Mutating a nanobody against a GerMN domain protein

The target was a GerMN domain-containing protein from Kutzneria albida DSM 43870: MAEPIPCEQTREVTVEVGVYDPVRGLARTWPQDYSLSFDVTPHGDVVIRGDKAGLRGLATQLLALAESDVPPRFHFRIDDFMLELDRGSMPVRIEQRD

The starting binder was a nanobody: QVQLQESGGGLVQSGGSLRLSCAASRNTISRLSVGWYRQAPGNQRELVASITTDGIAKYVDSVKGRFTISRDIAENTVYLQMNSLNPEDTAVYYCKGVYKYSSRFYEYWGKGTQVTVSS

Computed backbone of the complex, before any changes:
């Protein structure tokens, strides 16, 4: 019997991300039904809470921002009042630094 | 289809005031959360103020104390009162309305209105 080989199991995930447009910027698309919020604990930790759809939605936005045709220092803001985050969430600004 | 129309932009001297209006079609303003955004040349469109359906407002730090967002359901309109304007406030101002129905997210943008603040 062959000796067991350590297996690093990975999964490929395919997502469609917004394409940067010089006029319209980077469009954000969210699932129809999701939960997502950001908070800071009393100890200063950032907590990101979401259901699976919310977490996948966030990941999609981050991947879109990381695409090579996105210009340096491009950013977006999401918050609760404009309904991208759950009511009571802290607002979030996400920037590509280069 | 909801339509938003901004008005009230123009040229004003530094220290002056303007009031922007965002009128919604179909008597829909009561169901929308509304944000005012601005875009100066060479910059991205940035939020400056927002108001919930229940009338709670938030502002970014650069406009606190100078700008006031308000809603008039009877007029189907959201206002942005801008006081103590300075040249850095020069931008195209857009209103954005958002709303959720049956867990679907809807957003609507106006066409924008130019605000120019001269020295």
């Amino acid at each position: 019997m062959a000796e067991p080989i350590p297996c690093e199991q990975t999964r490929e995930v395919t997502v469609e991300v917004g394409v940067y447009d010089p006029v319209r910027g980077l469009a954000r698309t969210w699932p129809q039904d999701y939960s997502l919020s950001f908070d800071v604990t009393p100890h200063g930790d950032v907590v990101i809470r979401g259901d699976k759809a919310g977490l996948r939605g966030l990941a999609t936005q981050l991947l879109a921002l990381a695409e090579s045709d996105v210009p340096p220092r491009f950013h977006f803001r999401i918050d609760d009042f404009m309904l991208e985050l759950d009511r009571g969430s802290m607002p979030v600004r996400i920037e590509q630094r280069d | 289809q909801v339509q938003l129309q901004e008005s009230g932009g123009g040229l004003v001297q530094s220290g002056g005031s303007l009031r922007l209006s965002c009128a919604a079609s179909r008597n829909t303003i009561s169901r929308l959360s509304v944000g005012w955004y601005r875009q100066a040349p060479g910059n991205q469109r940035e939020l400056v103020a927002s108001i919930t359906t229940d009338g709670i407002a938030k502002y970014v730090d650069s406009v606190k104390g100078r700008f006031t967002i308000s809603r008039d359901i009877a007029e189907n309109t959201v206002y942005l009162q801008m006081n103590s304007l300075n040249p850095e406030d020069t931008a195209v101002y857009y209103c954005k309305g958002v709303y959720k129905y049956s867990s679907r997210f809807y957003e609507y943008w106006g066409k924008g209105t130019q605000v120019t603040v001269s020295s």

The site centered on target Phe81, Met82 and Leu83, in a loop contacted by all three of the binder's CDRs. CDR3 also reached target Gln32 and Asp33, while the framework lay against strand residues Phe74, His75 and Arg77. Numbering is sequential along each chain, not by an antibody scheme.

All structures and outcomes were computed, and none was confirmed by experiment. Each candidate was compared with its parent, the best design up to that point.

The first candidate changed binder Lys100 to Ile, and its predicted binding was weaker than the parent's. This CDR3 lysine had packed against target Leu83 and hydrogen-bonded to its backbone. Isoleucine kept the packing but has no side-chain donor, which probably explained the loss.

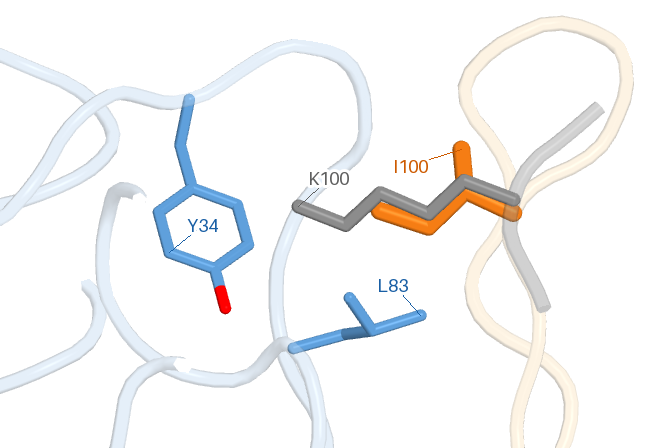
Lys100 to Ile near target Tyr34 and Leu83, with the old side chain gray, the new one orange and target residues blue. Each close-up shows one of several predicted models, with close polar atoms joined by dashes; the text follows the consensus of the predictions, so the two can differ.

Mutating Thr52 to Ala in CDR2 raised predicted binding. Both residues lay against target Phe81, so the contacts alone did not explain the gain, though a methyl may suit the aromatic ring better than a branched, polar group. This candidate became the parent.

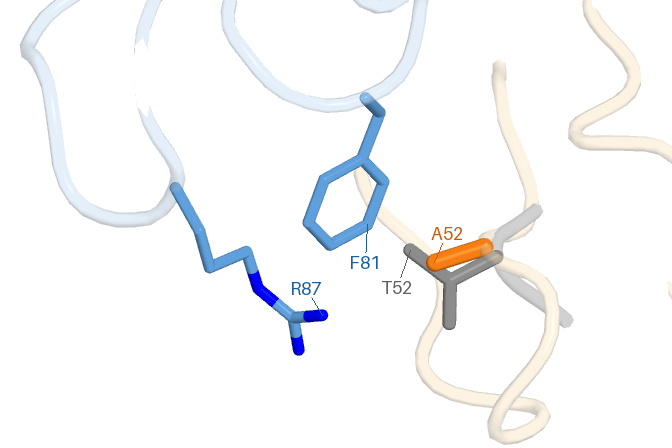
Thr52 to Ala near target Phe81 and Arg87.

Gly35 to Asp, Asp54 to Ser and Ser103 to Asp were together predicted to lower affinity greatly. The binder adopted a different pose. Position 35 lost its slight contact with target Met82, position 54 lost its salt bridge to Arg87, and position 103 left Gln32 and Asp33 to graze His75 and Arg77. No single mutation could be blamed.

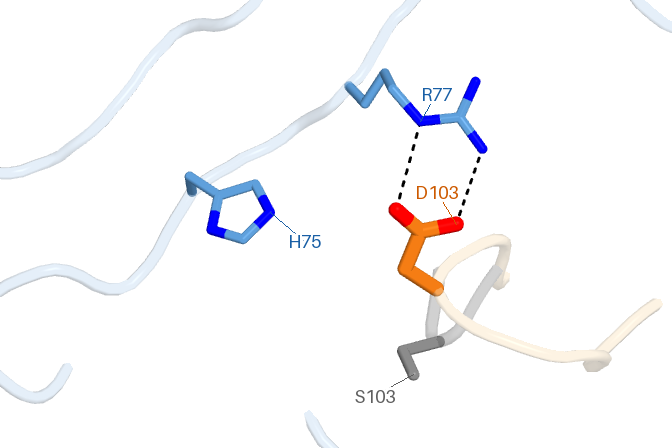
Ser103 to Asp near target His75 and Arg77, with the parent laid onto the new pose.

With Lys58 changed to Arg, modelled binding was weaker. Arginine preserved this CDR2 position's salt bridge to target Asp80 and its packing against Phe81. However, it also brought positive charge close to target Arg87, a likely source of repulsion.

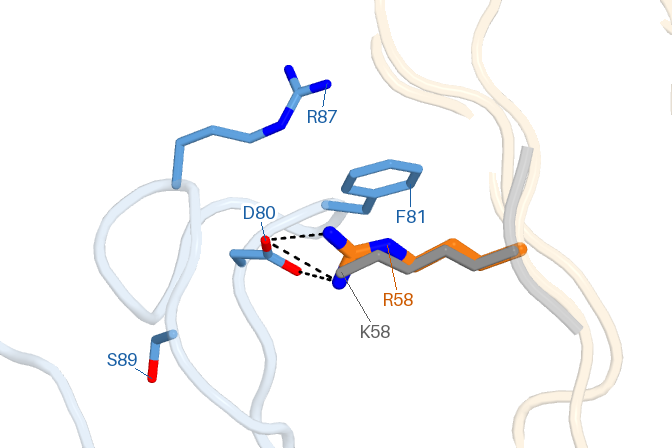
Lys58 to Arg among target Asp80, Phe81 and Arg87.

Three CDR3 mutations, Val98 to Ala, Tyr99 to Thr and Ser103 to Gly, increased predicted binding. Ala98 still packed against target Met82 and Leu83, and position 99 remained peripheral. Gly103 replaced packing against Gln32 and Asp33 with a hydrogen bond between its backbone and that of Asp33. Binder Ser102 gained a backbone hydrogen bond to Gln32, Ser33 reached Leu83, and Phe105 reached Glu84. Smaller residues may have let the loop settle closer, although their contributions were not separated here. This candidate became the parent.

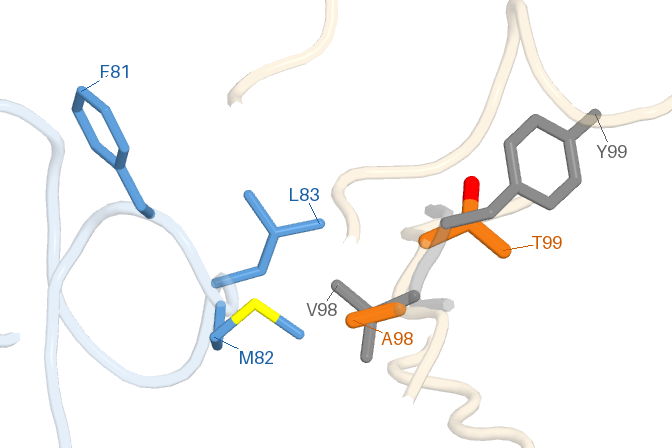
Val98 to Ala and Tyr99 to Thr near target Phe81, Met82 and Leu83.

A candidate carrying Ser33 to Lys, Ala57 to Phe and Lys58 to Arg was computed to have far lower affinity. The complex could not be modelled reliably. In the parent, Ser33 of CDR1 hydrogen-bonded to the backbone of target Phe81, Ala57 only brushed that residue, and Lys58 paired with Asp80. Arginine at 58 had already been unfavorable alone, and the other enlargements may have added crowding.

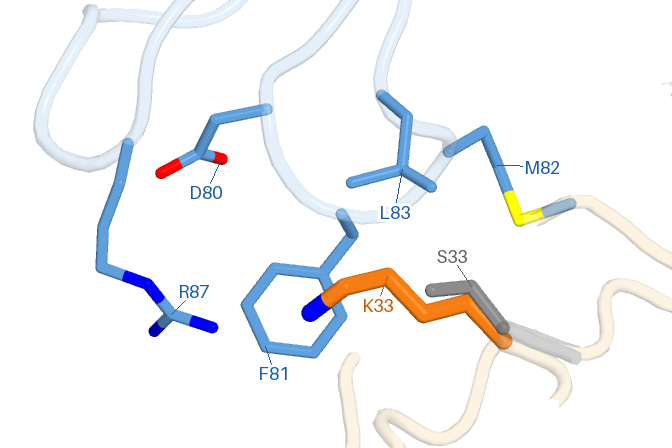
Ser33 to Lys beside target Asp80 to Leu83 and Arg87.

Predicted binding for the Lys96 to Phe candidate was much weaker, and its placement was uncertain. This CDR3 lysine had packed against target Met82, close to the like charge of Arg28. Removing that charge might have helped, but a rigid ring perhaps could not fit where a flexible chain had lain.

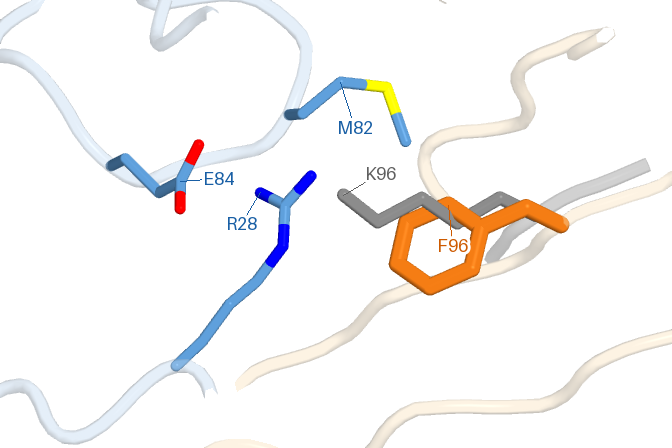
Lys96 to Phe near target Arg28, Met82 and Glu84.

Changing Ser33 to Leu sharply reduced predicted binding and left no dependable model of the complex. Serine had touched target Leu83 as well as bonding to the Phe81 backbone. Leucine is both bulkier and unable to make that bond, so hydrophobic neighbors were apparently not enough to accommodate it.

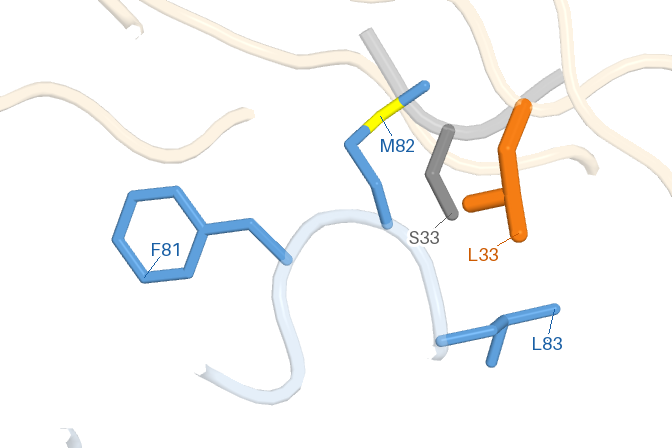
Ser33 to Leu beside target Phe81, Met82 and Leu83.

Gly103 to Trp was predicted to lower affinity. Tryptophan packed against target Gln32 and Asp33, but the backbone hydrogen bonds from binder positions 102 and 103 disappeared, as did the contact of Phe105 with Glu84. The added surface seemed a poor exchange for close backbone pairing.

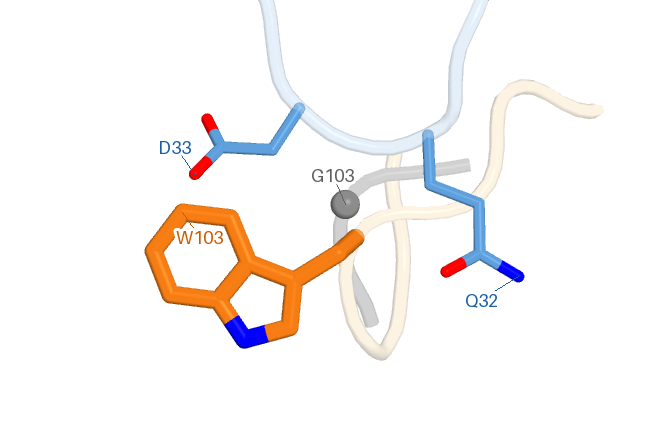
Gly103 to Trp beside target Gln32 and Asp33.

Combining Gly35 to Lys, Lys58 to Ala and Gly103 to Tyr gave far weaker computed binding, with no trustworthy pose. The mutations added a long, charged chain near target Met82, removed the salt-bridge partner of Asp80, and put a ring where glycine had paired with Asp33. Any of these could have contributed.

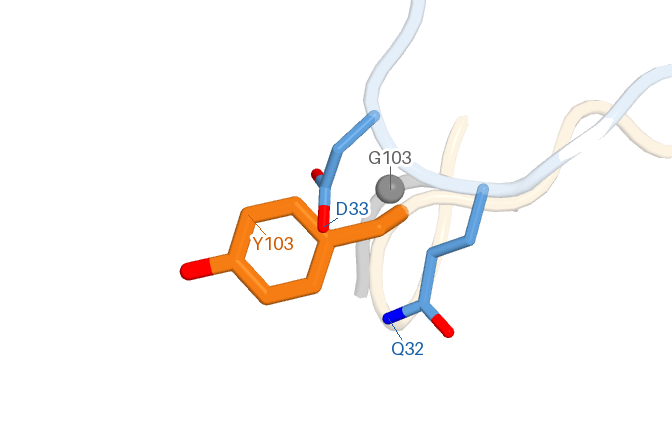
Gly103 to Tyr near target Gln32 and Asp33, with the candidate laid onto the parent's pose.

With Ser50 to Val, Ile51 to Asp and Ser102 to His, predicted binding fell steeply. Val50 extended its packing from target Phe81 to Met82, and His102 kept the backbone bond to Gln32. Asp51, however, made no lasting contact, and binder Ala52 and Ile56 came away from Phe81. Framework Glu46 lost a salt bridge to target Arg93, while binder Glu107 approached the like charge of Glu84. Aspartate at a normally inward-facing position may have disturbed CDR2, but it was not tested alone.

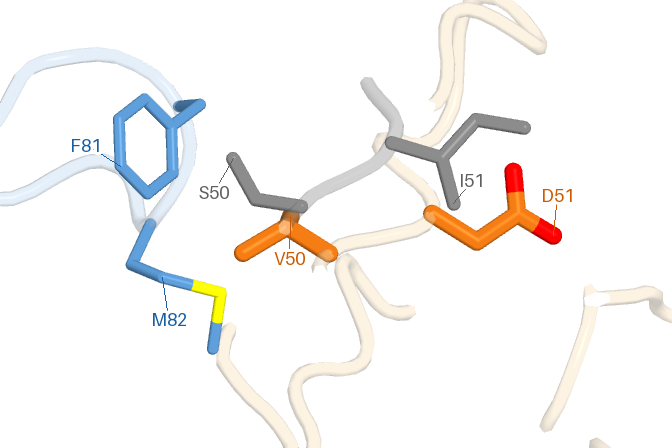
Ser50 to Val and Ile51 to Asp near target Phe81 and Met82.

Ala52 to Gly reduced modelled affinity. Without the methyl group, this position scarcely reached target Phe81, and binder Ala98 also lost contact with Leu83. Taken with the threonine result, this suggested that the space needed a small side chain to fill it.

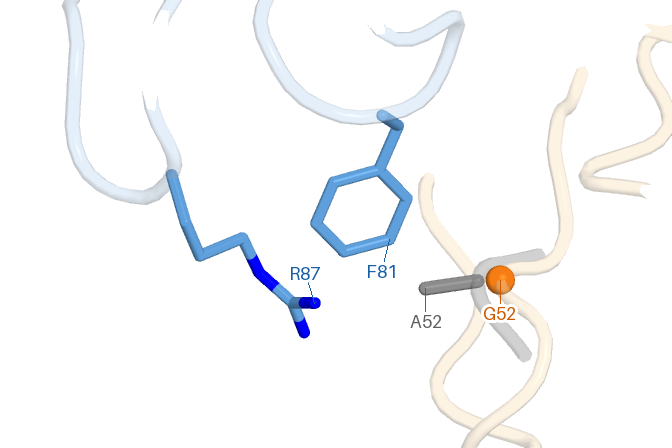
Ala52 to Gly near target Phe81 and Arg87.

The Ser33 to Arg candidate had much weaker predicted binding and could not be placed with confidence. Unlike leucine, arginine can donate hydrogen bonds, yet it did not substitute for serine against target Phe81 and Leu83. Size therefore seemed the shared problem.

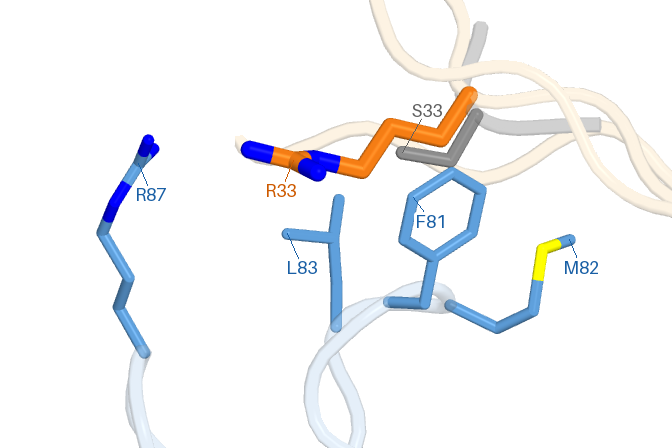
Ser33 to Arg near target Phe81, Met82, Leu83 and Arg87.

On changing Gly103 to Thr, computed binding decreased. Threonine rested against target Asp33, but both the backbone bond to that residue and the one from binder Ser102 to Gln32 were lost, and Ser33 no longer touched Leu83. Even a modest side chain appeared to hinder the loop's approach.

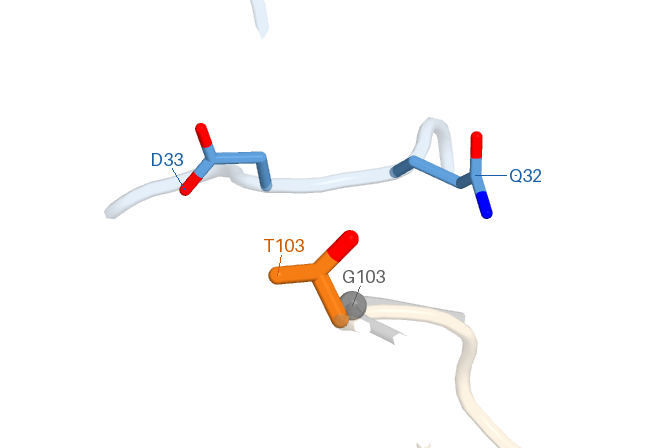
Gly103 to Thr beside target Gln32 and Asp33.

Ser33 to Ala, Ala52 to Ser and Arg104 to Gln were together predicted to preserve affinity. Ala33 gave up the hydrogen bond to target Phe81 but packed against Met82 and Leu83, and Ser52 stayed against Phe81. Gln104 traded packing on Gln32 for a hydrogen bond to the Trp30 backbone. Gains and losses may have cancelled, but the serine hydroxyl at 33 seemed dispensable in this combination. The parent was retained.

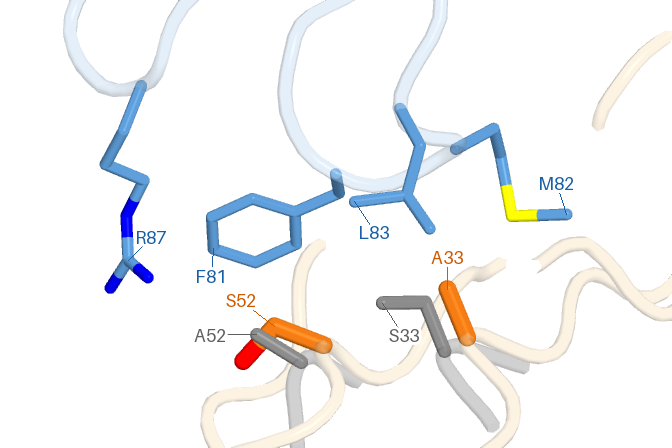
Ser33 to Ala and Ala52 to Ser near target Phe81, Met82, Leu83 and Arg87.

Predicted binding for Ile51 to Val was about level with the parent's, and the mutation was not kept. Both residues only grazed target Phe81, and valine conserved the branched, hydrophobic character that probably supports CDR2.

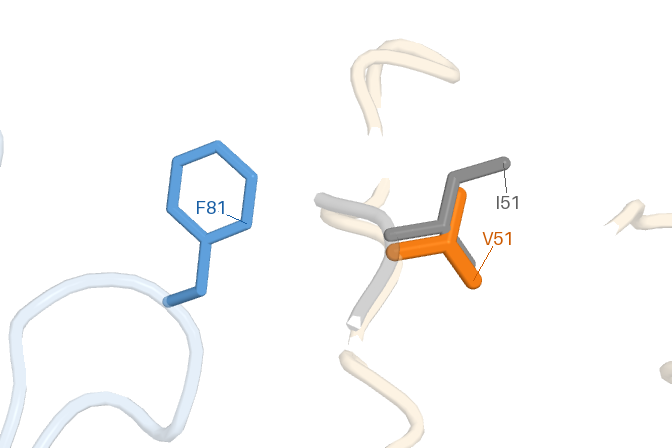
Ile51 to Val near target Phe81.

Ser50 to Arg, Lys100 to Ala and Phe105 to Tyr together cut predicted binding severely, leaving the pose unresolved. They placed a large, charged residue beside target Phe81, removed the hydrogen-bond donor to the Leu83 backbone, and added a hydroxyl to the ring that had packed against Leu83 and Glu84. Their separate effects remained unknown.

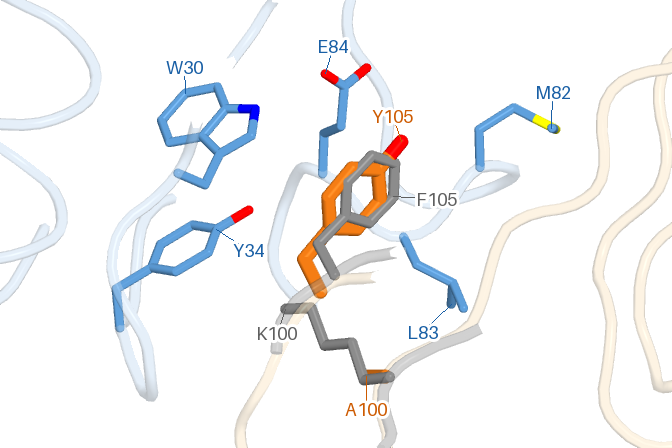
Phe105 to Tyr and Lys100 to Ala near target Trp30, Tyr34 and Met82 to Glu84.

The combination of Ala57 to Val, Ala98 to Gly and Thr99 to Asn was computed to lower affinity greatly. Gly98 retained only a trace of alanine's packing against target Met82 and Leu83, and positions 57 and 99 lost their marginal contacts. The binder shifted, so that its Ser33 bonded to the backbone of Met82 instead of Phe81 and framework Gln44 lost a hydrogen bond to target His75. Removing the methyl at 98 was one plausible cause.

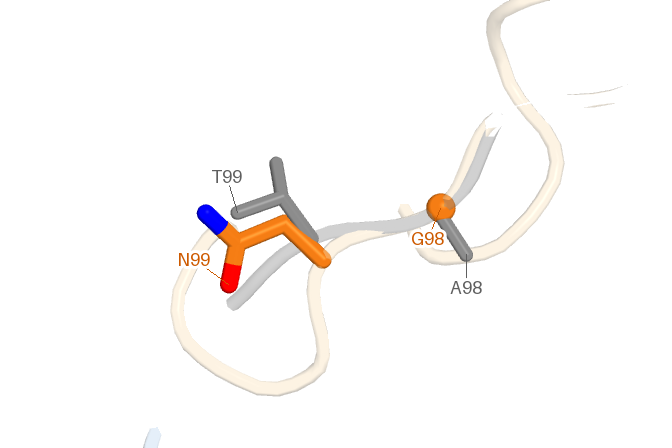
Ala98 to Gly and Thr99 to Asn, with the parent laid onto the new pose.

The best design was thus the fifth candidate, carrying Thr52 to Ala, Val98 to Ala, Tyr99 to Thr and Ser103 to Gly. Its interface was modelled with confidence, and its predicted binding was far stronger than that of the starting nanobody.

Its sequence was: QVQLQESGGGLVQSGGSLRLSCAASRNTISRLSVGWYRQAPGNQRELVASIATDGIAKYVDSVKGRFTISRDIAENTVYLQMNSLNPEDTAVYYCKGATKYSGRFYEYWGKGTQVTVSS

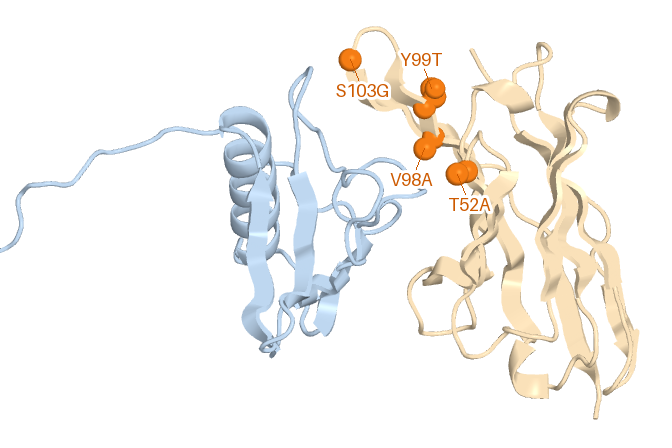
The final complex, with the target pale blue, the binder pale orange and the mutated side chains as orange spheres.

Overall, the predictions favored a close fit around target Phe81, Met82 and Leu83. Binder Ser50, Ala52 and Ile56 lay against Phe81, with alanine preferred to threonine or glycine at 52. Position 33 called for a small residue such as serine. Lys96, Ala98, Lys100 and Phe105 covered Met82 and Leu83, with Lys100 also bonding to the target backbone. At 103, glycine was favored, probably because it allowed backbone hydrogen bonds to target Gln32 and Asp33.

Around this center, the favored design paired binder Lys58 with target Asp80, Asp54 with Arg87 and Glu46 with Arg93, while framework Gln44 and Leu47 rested on the strand bearing His75 and Arg77. The predictions argued against bulk at 33 or 103, phenylalanine at 96, isoleucine at 100 and arginine at 58. Extra packing did not appear to repay the loss of backbone hydrogen bonds along CDR3.